Side-chain chemistry at a nanobody interface with a helix-turn-helix protein

A surface that mixes charged and nonpolar side chains poses a chemical problem: covering its nonpolar parts is favorable, but burying a charge without a partner is costly. The site considered here, on a helix-turn-helix DNA binding domain protein from Puppervirus, set arginines and acidic residues among leucines, alanines and a tyrosine. Every structure described, and every gain, loss or lack of change in stability, was computed rather than measured.

Target sequence: MTPPRARTTDPETSHFAAPDNPTRLAQRLALLRAYRGSSRPLCDADAAARAGLTSEDGAWKRCSDLRAEGLVEFVLDSHGHALKVGGPRGRLVRISRITAAGRAYLRGR

Starting nanobody: QVQLVESGGGLVQAGGSLRLSCVVSGSISSKYLIGWYRQAPGKQRELVAAIFSSGFIDYVDSVKGRFTISKDNAKKTVYLQMNSLKPEDTADYFCNLGGLGGTEREVWGQGTQVTVSS

In silico complex, binder last:
């Protein structure tokens, strides 16, 4: 698997309008809807599969972005650490759920 | 307590421009979503544009290329620059802070009216 390529277009000032990326927007919405439509928390791979995204789409980056923005969150154990469960390929994985903010954003979209 | 105050609305002829401001007072989470919404009489409130704490921006198709959302962190202000205005842009425009942090409740401003005449 080749490493994903980073997109480096970021706003540099508080007045700079951030670039519009229609593909990235579509991927973020598809992932967010996948989390909303699931009755259980999802690992990134399962969210990506439900959203129709592959590893070459950078789905893990999009899931990470959604967590950094507060639209989804890791499920935590009783000690406040990200809960790990058995995932694809027999490895422990973290799982995430949509937040109230993520649900509200989708309602307005 | 967080408050949002919009300003910049008014009456403008089609093809004109307006800049809306949303001033945020109070403490907010480092993870946030601030959006501009609009509501025409008898219609549901709809998203126009949103800016995330990451800097990512979402525009609805009807305003792409005409409206620009931006922020000034020092002034705690989010702007909506509206160019090439059309009569269908006539609405009450609201700023919204998504429900993050401990309350999970979103915060709305009181709105600013934009009227675009032909």
């Amino acid at each position: 698997m080749t490493p994903p390529r980073a997109r480096t277009t970021d706003p540099e000032t508080s007045h700079f309008a951030a670039p519009d990326n229609p593909t990235r927007l579509a991927q973020r919405l598809a992932l967010l809807r996948a989390y909303r439509g699931s009755s259980r928390p999802l690992c990134d791979a399962d969210a990506a599969a439900r959203a129709g995204l592959t590893s070459e789409d950078g789905a893990w980056k999009r899931c990470s972005d959604l967590r950094a923005e507060g639209l989804v969150e890791f499920v935590l154990d009783s000690h406040g650490h990200a809960l790990k469960v058995g995932g694809p390929r027999g490895r422990l994985v973290r799982i995430s759920r949509i937040t109230a903010a993520g649900r509200a954003y989708l309602r307005g979209r | 307590q967080v408050q949002l105050v919009e300003s910049g609305g008014g009456l403008v002829q089609a093809g004109g421009s307006l800049r809306l401001s949303c001033v945020v007072s109070g403490s907010i989470s480092s993870k946030y979503l601030i959006g501009w919404y609009r509501q025409a009489p008898g219609k549901q409130r709809e998203l126009v544009a949103a800016i995330f704490s990451s800097g990512f921006i979402d525009y609805v198709d009807s305003v792409k290329g005409r409206f620009t959302i931006s922020k000034d962190n020092a002034k705690k202000t989010v702007y909506l620059q509206m160019n090439s205005l059309k009569p269908e842009d006539t609405a009450d425009y609201f700023c919204n802070l998504g429900g993050l942090g401990g309350t999970e409740r979103e915060v709305w401003g009181q709105g600013t009216q934009v009227t675009v005449s032909s």

Numbering ran sequentially along each chain, without an antibody scheme. In the starting model, the binder's CDR2 loop lay against target R24, L25, R28, E69, L71, Y105 and R109, while CDR1 reached target A68 and Y105. Each mutant was made from the baseline, the best design so far, and compared with it.

G99V/G102S replaced two CDR3 glycines, the first grazing target A101 and the second lacking a steady contact. The pair was predicted to destabilize the complex greatly, and no reliable binding geometry emerged. Glycine permits backbone shapes that other residues resist, so either substitution may have strained the loop.

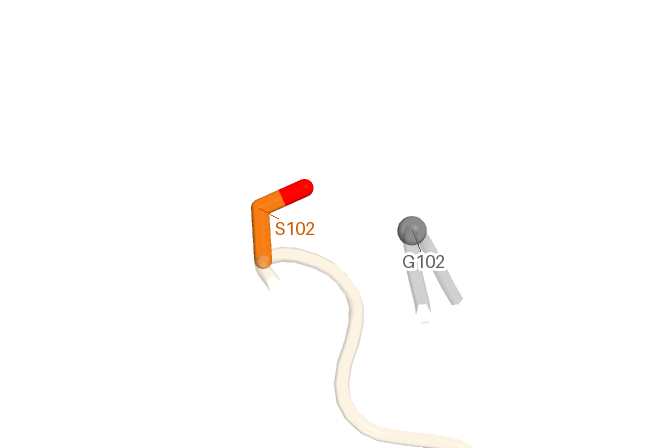
G102S is laid onto the baseline pose, with old side chains gray, new ones orange and target residues blue in the close-ups, though none is near enough to draw here. Each close-up shows one of several predicted models, with close polar atoms joined by dashes; the description keeps to bonds found in a majority of the models.

In Y32S/G99Y, the original CDR1 tyrosine only brushed target E69, as the glycine did target A101. A large destabilization was predicted, and the binder could not be placed with confidence. The recurrence of position 99 suggested little room for bulk there, without proving it.

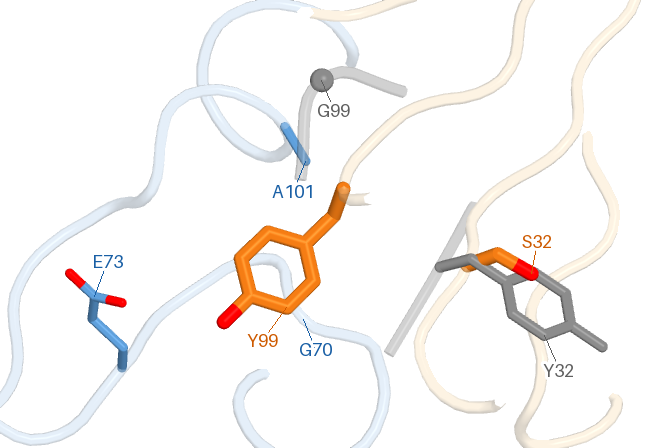
Y32S/G99Y is shown with target G70, E73 and A101.

Y32A/L33M changed that tyrosine and its CDR1 neighbor, which rested on target Y105. This mutant was predicted to stabilize the complex and became the baseline. Binder A32 had no lasting contact, M33 stayed on target Y105, and framework L47 joined it there. Flexible methionine may have fitted the ring better, although removing the tyrosine could also have helped.

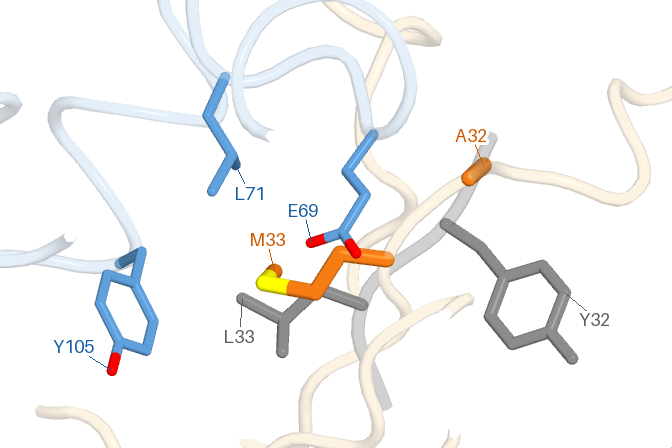
Y32A/L33M is shown with target E69, L71 and Y105.

S53D/G102I altered a CDR2 serine that skimmed target E69 and a glycine now lightly touching target E73, T99 and A100. The predicted complex was much less stable, with no dependable pose. Aspartate may have repelled target E69, or isoleucine may have crowded CDR3.

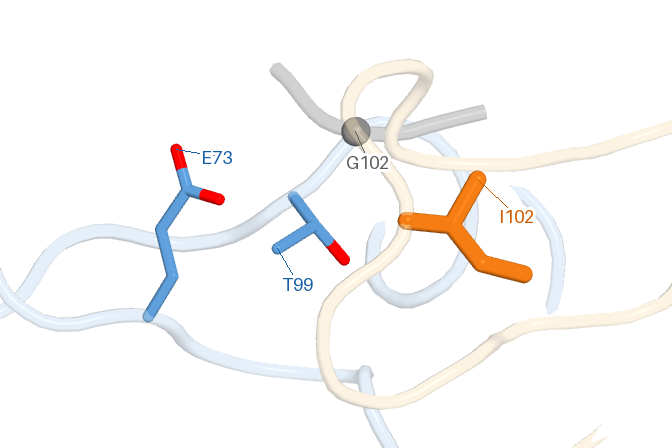
G102I is laid onto the baseline pose beside target E73 and T99.

G102S changed the same lightly engaged glycine alone. Predicted stability was essentially unchanged, and the baseline was kept. The binder shifted, leaving serine just grazing target E73. Glycine was evidently dispensable here, which pointed toward G99V as the problem in the first mutant, albeit on a different baseline.

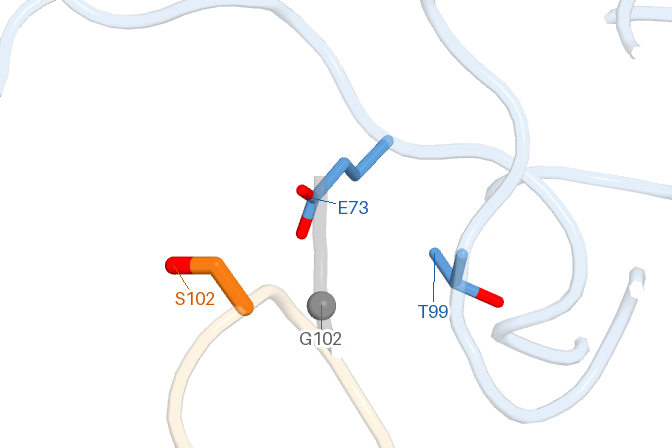
G102S is shown with target E73 and T99.

F52R/D58T involved two CDR2 residues. Binder F52 lay against target E69, L71 and Y105, while binder D58 touched target L25, hydrogen-bonded to Y105 and formed a salt bridge with R109. The substitutions were predicted to destabilize the complex severely, leaving no credible pose. Arginine probably suited the largely nonpolar patch poorly, and threonine could not supply the salt bridge.

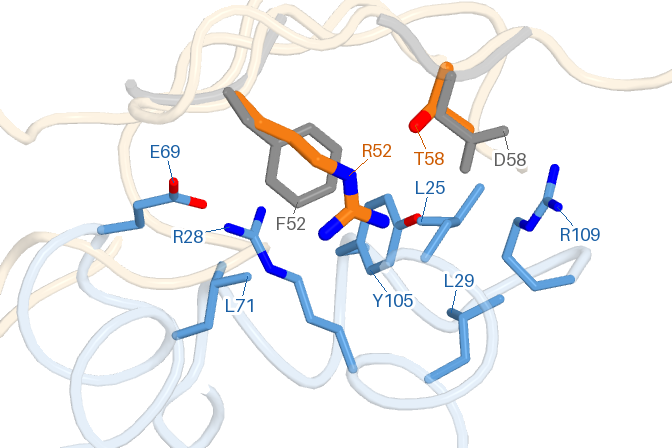
F52R/D58T is laid onto the baseline pose among target L25, E69, L71, Y105 and R109.

G98L/E104F replaced a CDR3 glycine that just reached target A101 and a glutamate without a steady partner. The prediction was a more stable complex, and both substitutions were carried forward. In a shifted pose, binder L98 covered target A104 and Y105, and binder F104 covered target A100, A101 and A104. Binder K31 gained a hydrogen bond to the target A68 backbone and binder L100 met target E69, while framework L47 left target Y105. Alanines leave a helix face open to large nonpolar side chains, which plausibly explained the pair's benefit.

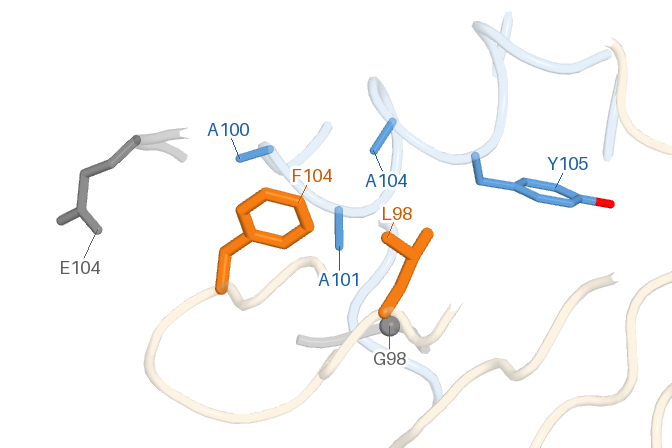
G98L/E104F is shown with target A100, A101, A104 and Y105, with the old binder laid onto the new pose.

F52A removed the binder ring that sat against target E69, L71 and Y105. This alone was predicted to destabilize the complex greatly, and the binder's placement became uncertain. A methyl group presumably could not fill the space left by phenylalanine.

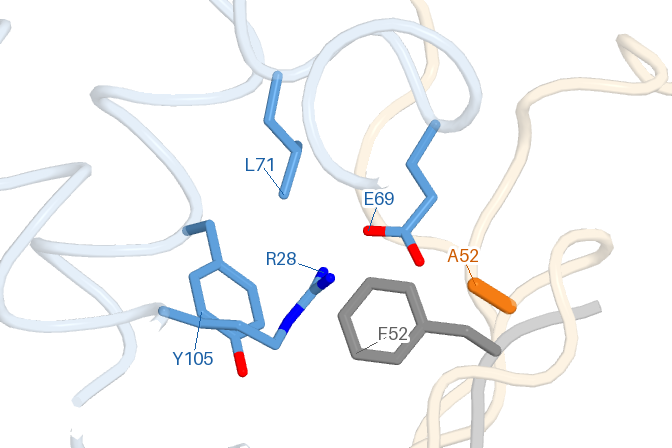
F52A is shown with target R28, E69, L71 and Y105.

F56M/F104D exchanged two binder rings, the CDR2 one lying on target D20, R24, L25 and R28 and the CDR3 one on the target's alanines. Predicted stability fell sharply. Binder M56 retained target R24, L25 and R28, but D104 held no steady contact. The pose moved, and hydrogen bonds to the backbone of target A68 and G108 disappeared. A charge facing the alanines seemed the likelier cause, though it was not tested alone.

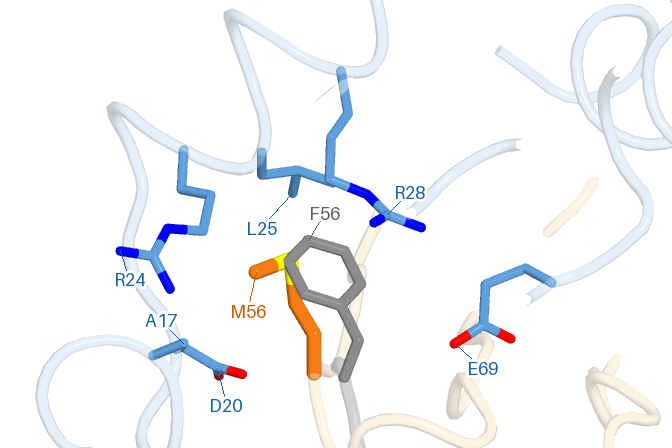
F56M is shown with target D20, R24, L25 and R28.

F52Y/F56I changed both CDR2 phenylalanines, one on target E69, L71 and Y105 and the other around target L25. Strong destabilization was predicted, without a trustworthy pose. The added hydroxyl may have lacked room or a partner, or branched isoleucine may have substituted poorly for a flat ring.

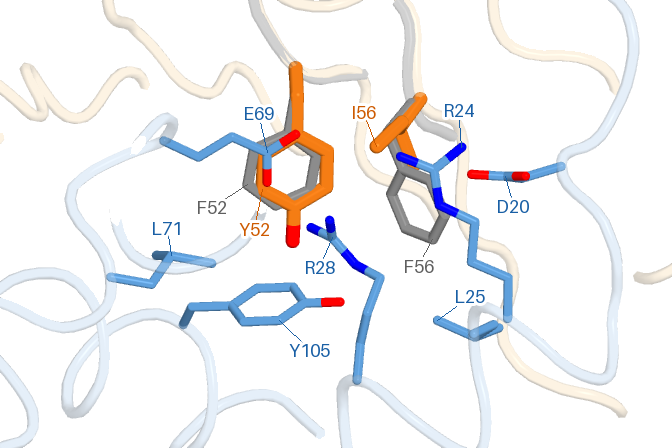
F52Y/F56I is laid onto the baseline pose near target R24, L25, R28, E69, L71 and Y105.

K31A/F104M replaced the CDR1 lysine bonded to the backbone of target A68 and the CDR3 ring on the target's alanines. Together they were predicted to destabilize the complex substantially. No reliable pose remained, so contacts could not show which substitution mattered.

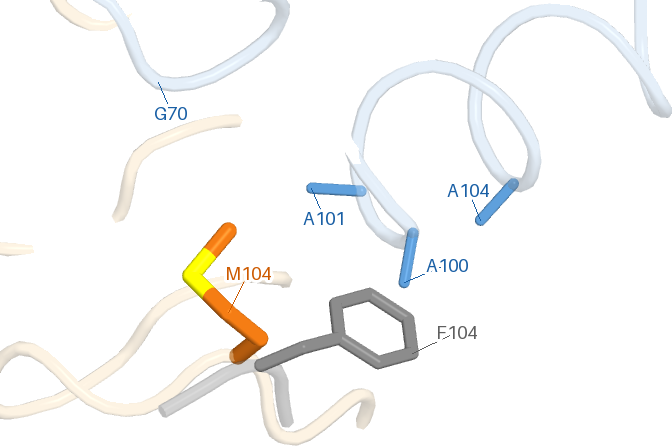
F104M is laid onto the baseline pose beside target G70, A100, A101 and A104.

In F56H/D58N, the old ring lay on target D20, R24, L25 and R28, and the aspartate linked target Y105 and R109. A large loss of stability was predicted, and the binding geometry was unresolved. Both substitutions roughly preserved shape, suggesting that the ring's nonpolar character, the aspartate's charge, or both were important.

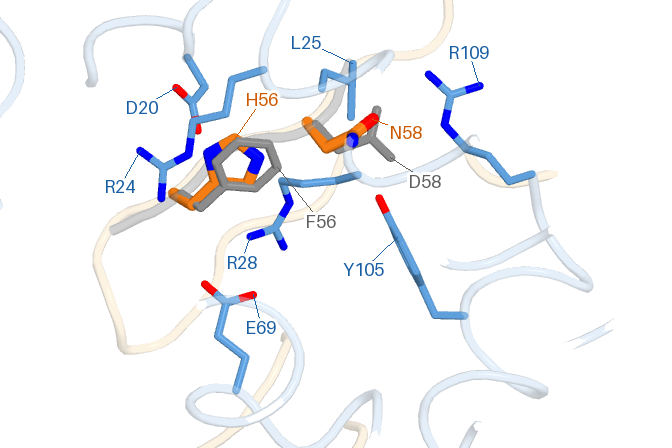
F56H/D58N is laid onto the baseline pose among target R24, L25, R28, Y105 and R109.

Y59W enlarged a CDR2 residue that touched target P19 and made a backbone hydrogen bond to target R109. It was predicted to destabilize the complex, though less drastically. Tryptophan kept the proline contact and binder D58 gained packing against target Y105, but the hydrogen bond at position 59 vanished. The larger ring may have displaced the backbone.

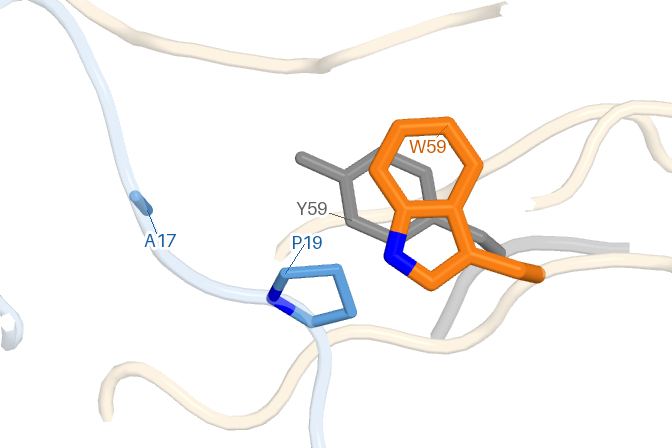
Y59W is shown with target A17 and P19.

F104M, now alone, replaced the binder ring covering target A100, A101 and A104. The predicted effect was neutral, so the baseline retained phenylalanine. Methionine still covered target A100 and A101, although binder E106 lost its salt bridge with target R107. Another sizable nonpolar group apparently sufficed, implicating K31A, alone or in combination, in the K31A/F104M result.

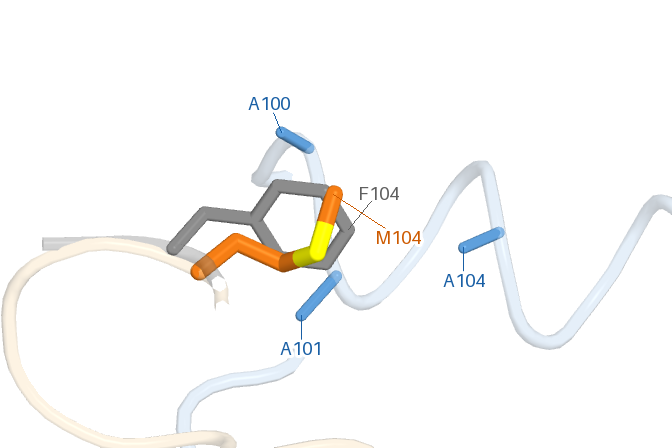
F104M is shown with target A100, A101 and A104.

K31S/D58G removed the lysine contacting target A68 and the aspartate contacting target L25, Y105 and R109. The complex was predicted to be far less stable, and no convincing pose was found. Losing the aspartate's polar bonds was a plausible cause, but serine could have contributed.

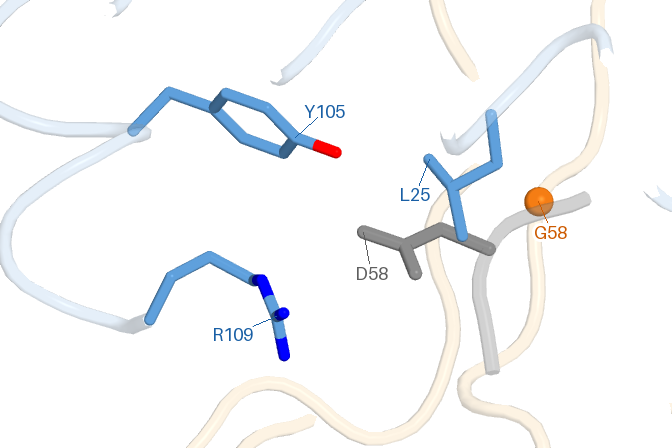
D58G is shown with target L25, Y105 and R109.

K31I put a branched nonpolar residue in place of the lysine bonded to target A68. It was predicted to stabilize the complex and entered the baseline. Isoleucine itself made no persistent target contact. Binder D58 gained packing on target Y105 and binder L98 on target A101, while the hydrogen bond to target G108 and the contacts of binder L100 with target E69 and binder F104 with target A104 were lost. These exchanges did not clearly explain the gain, but the lysine's hydrogen bond was evidently expendable.

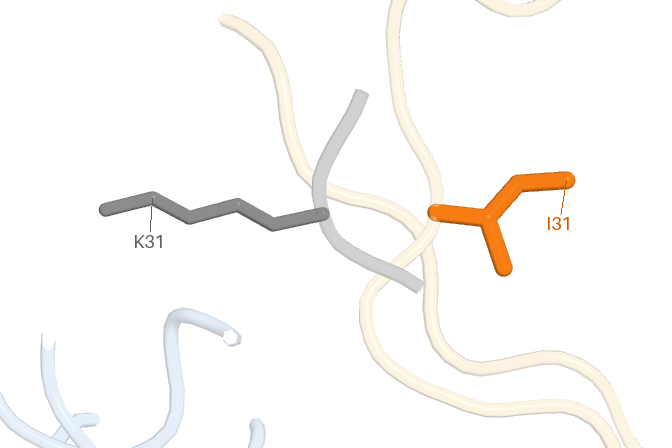
K31I is shown with the old binder laid onto the new pose and no target residue near enough to draw.

L98D/F104L changed the CDR3 leucine on target A101, A104 and Y105 and the ring on target A100 and A101. Severe destabilization was predicted, with no secure placement of the binder. Stripping water from aspartate against a nonpolar face was probably costly, although the smaller residue at binder position 104 may also have mattered.

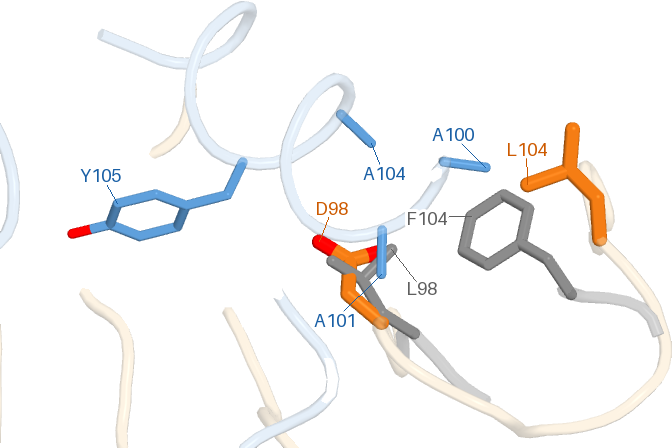
L98D/F104L is shown with target A100, A101, A104 and Y105.

F104V/E106W replaced that same ring and the CDR3 glutamate paired with target R107. This mutant was predicted to destabilize the complex greatly. The binder shifted, with V104 reaching only target A101 and W106 resting on target A104. The hydrogen bond to target G108 returned, but binder L98 left target A104 and Y105. Disrupted packing and the missing salt bridge offered likely explanations.

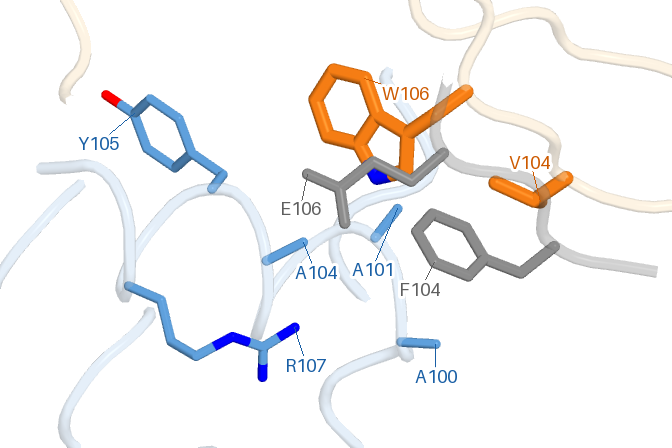
F104V/E106W is shown with target A100, A101, A104, Y105 and R107.

The best design overall was K31I/Y32A/L33M/G98L/E104F, predicted to form a far more stable complex than the starting nanobody, with a confidently modelled interface.

Final sequence: QVQLVESGGGLVQAGGSLRLSCVVSGSISSIAMIGWYRQAPGKQRELVAAIFSSGFIDYVDSVKGRFTISKDNAKKTVYLQMNSLKPEDTADYFCNLLGLGGTFREVWGQGTQVTVSS

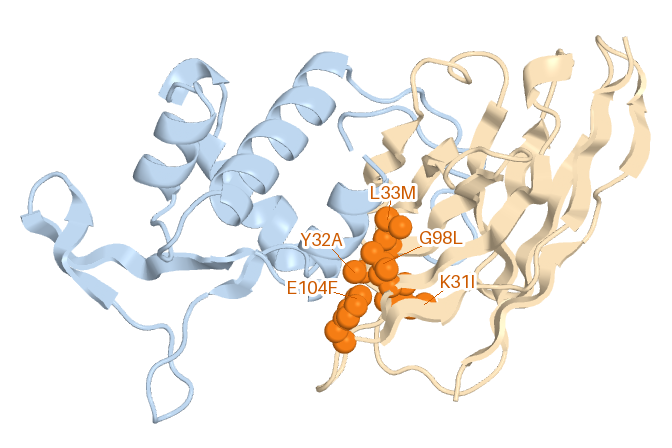
The whole final complex is shown with the target pale blue, the binder pale orange and the side chains that differ from the start as orange spheres.

The predictions favored a binder that surrounded target Y105 with nonpolar side chains, namely M33, F52 and L98, and covered the adjoining alanines with phenylalanine or methionine at binder position 104. Of these, F52 had the most direct evidence of being needed. Binder F56 covered target R24, L25 and R28, while polar partners completed the interface: binder D58 for target Y105 and R109, binder S54 for target E69, and binder E106 for target R107. Isoleucine was preferred at binder position 31 for unclear reasons, and tyrosine over tryptophan at 59.

The predictions disfavored shrinking binder F52 to alanine, and also mutants that put a charge at 52, placed aspartate at 53, 98 or 104, enlarged G99, or replaced F56, D58 or E106. Those latter warnings came from paired substitutions and were therefore less certain. Overall, the models favored ample nonpolar cover for the target's tyrosine and alanines, with acidic partners for the arginines beside them.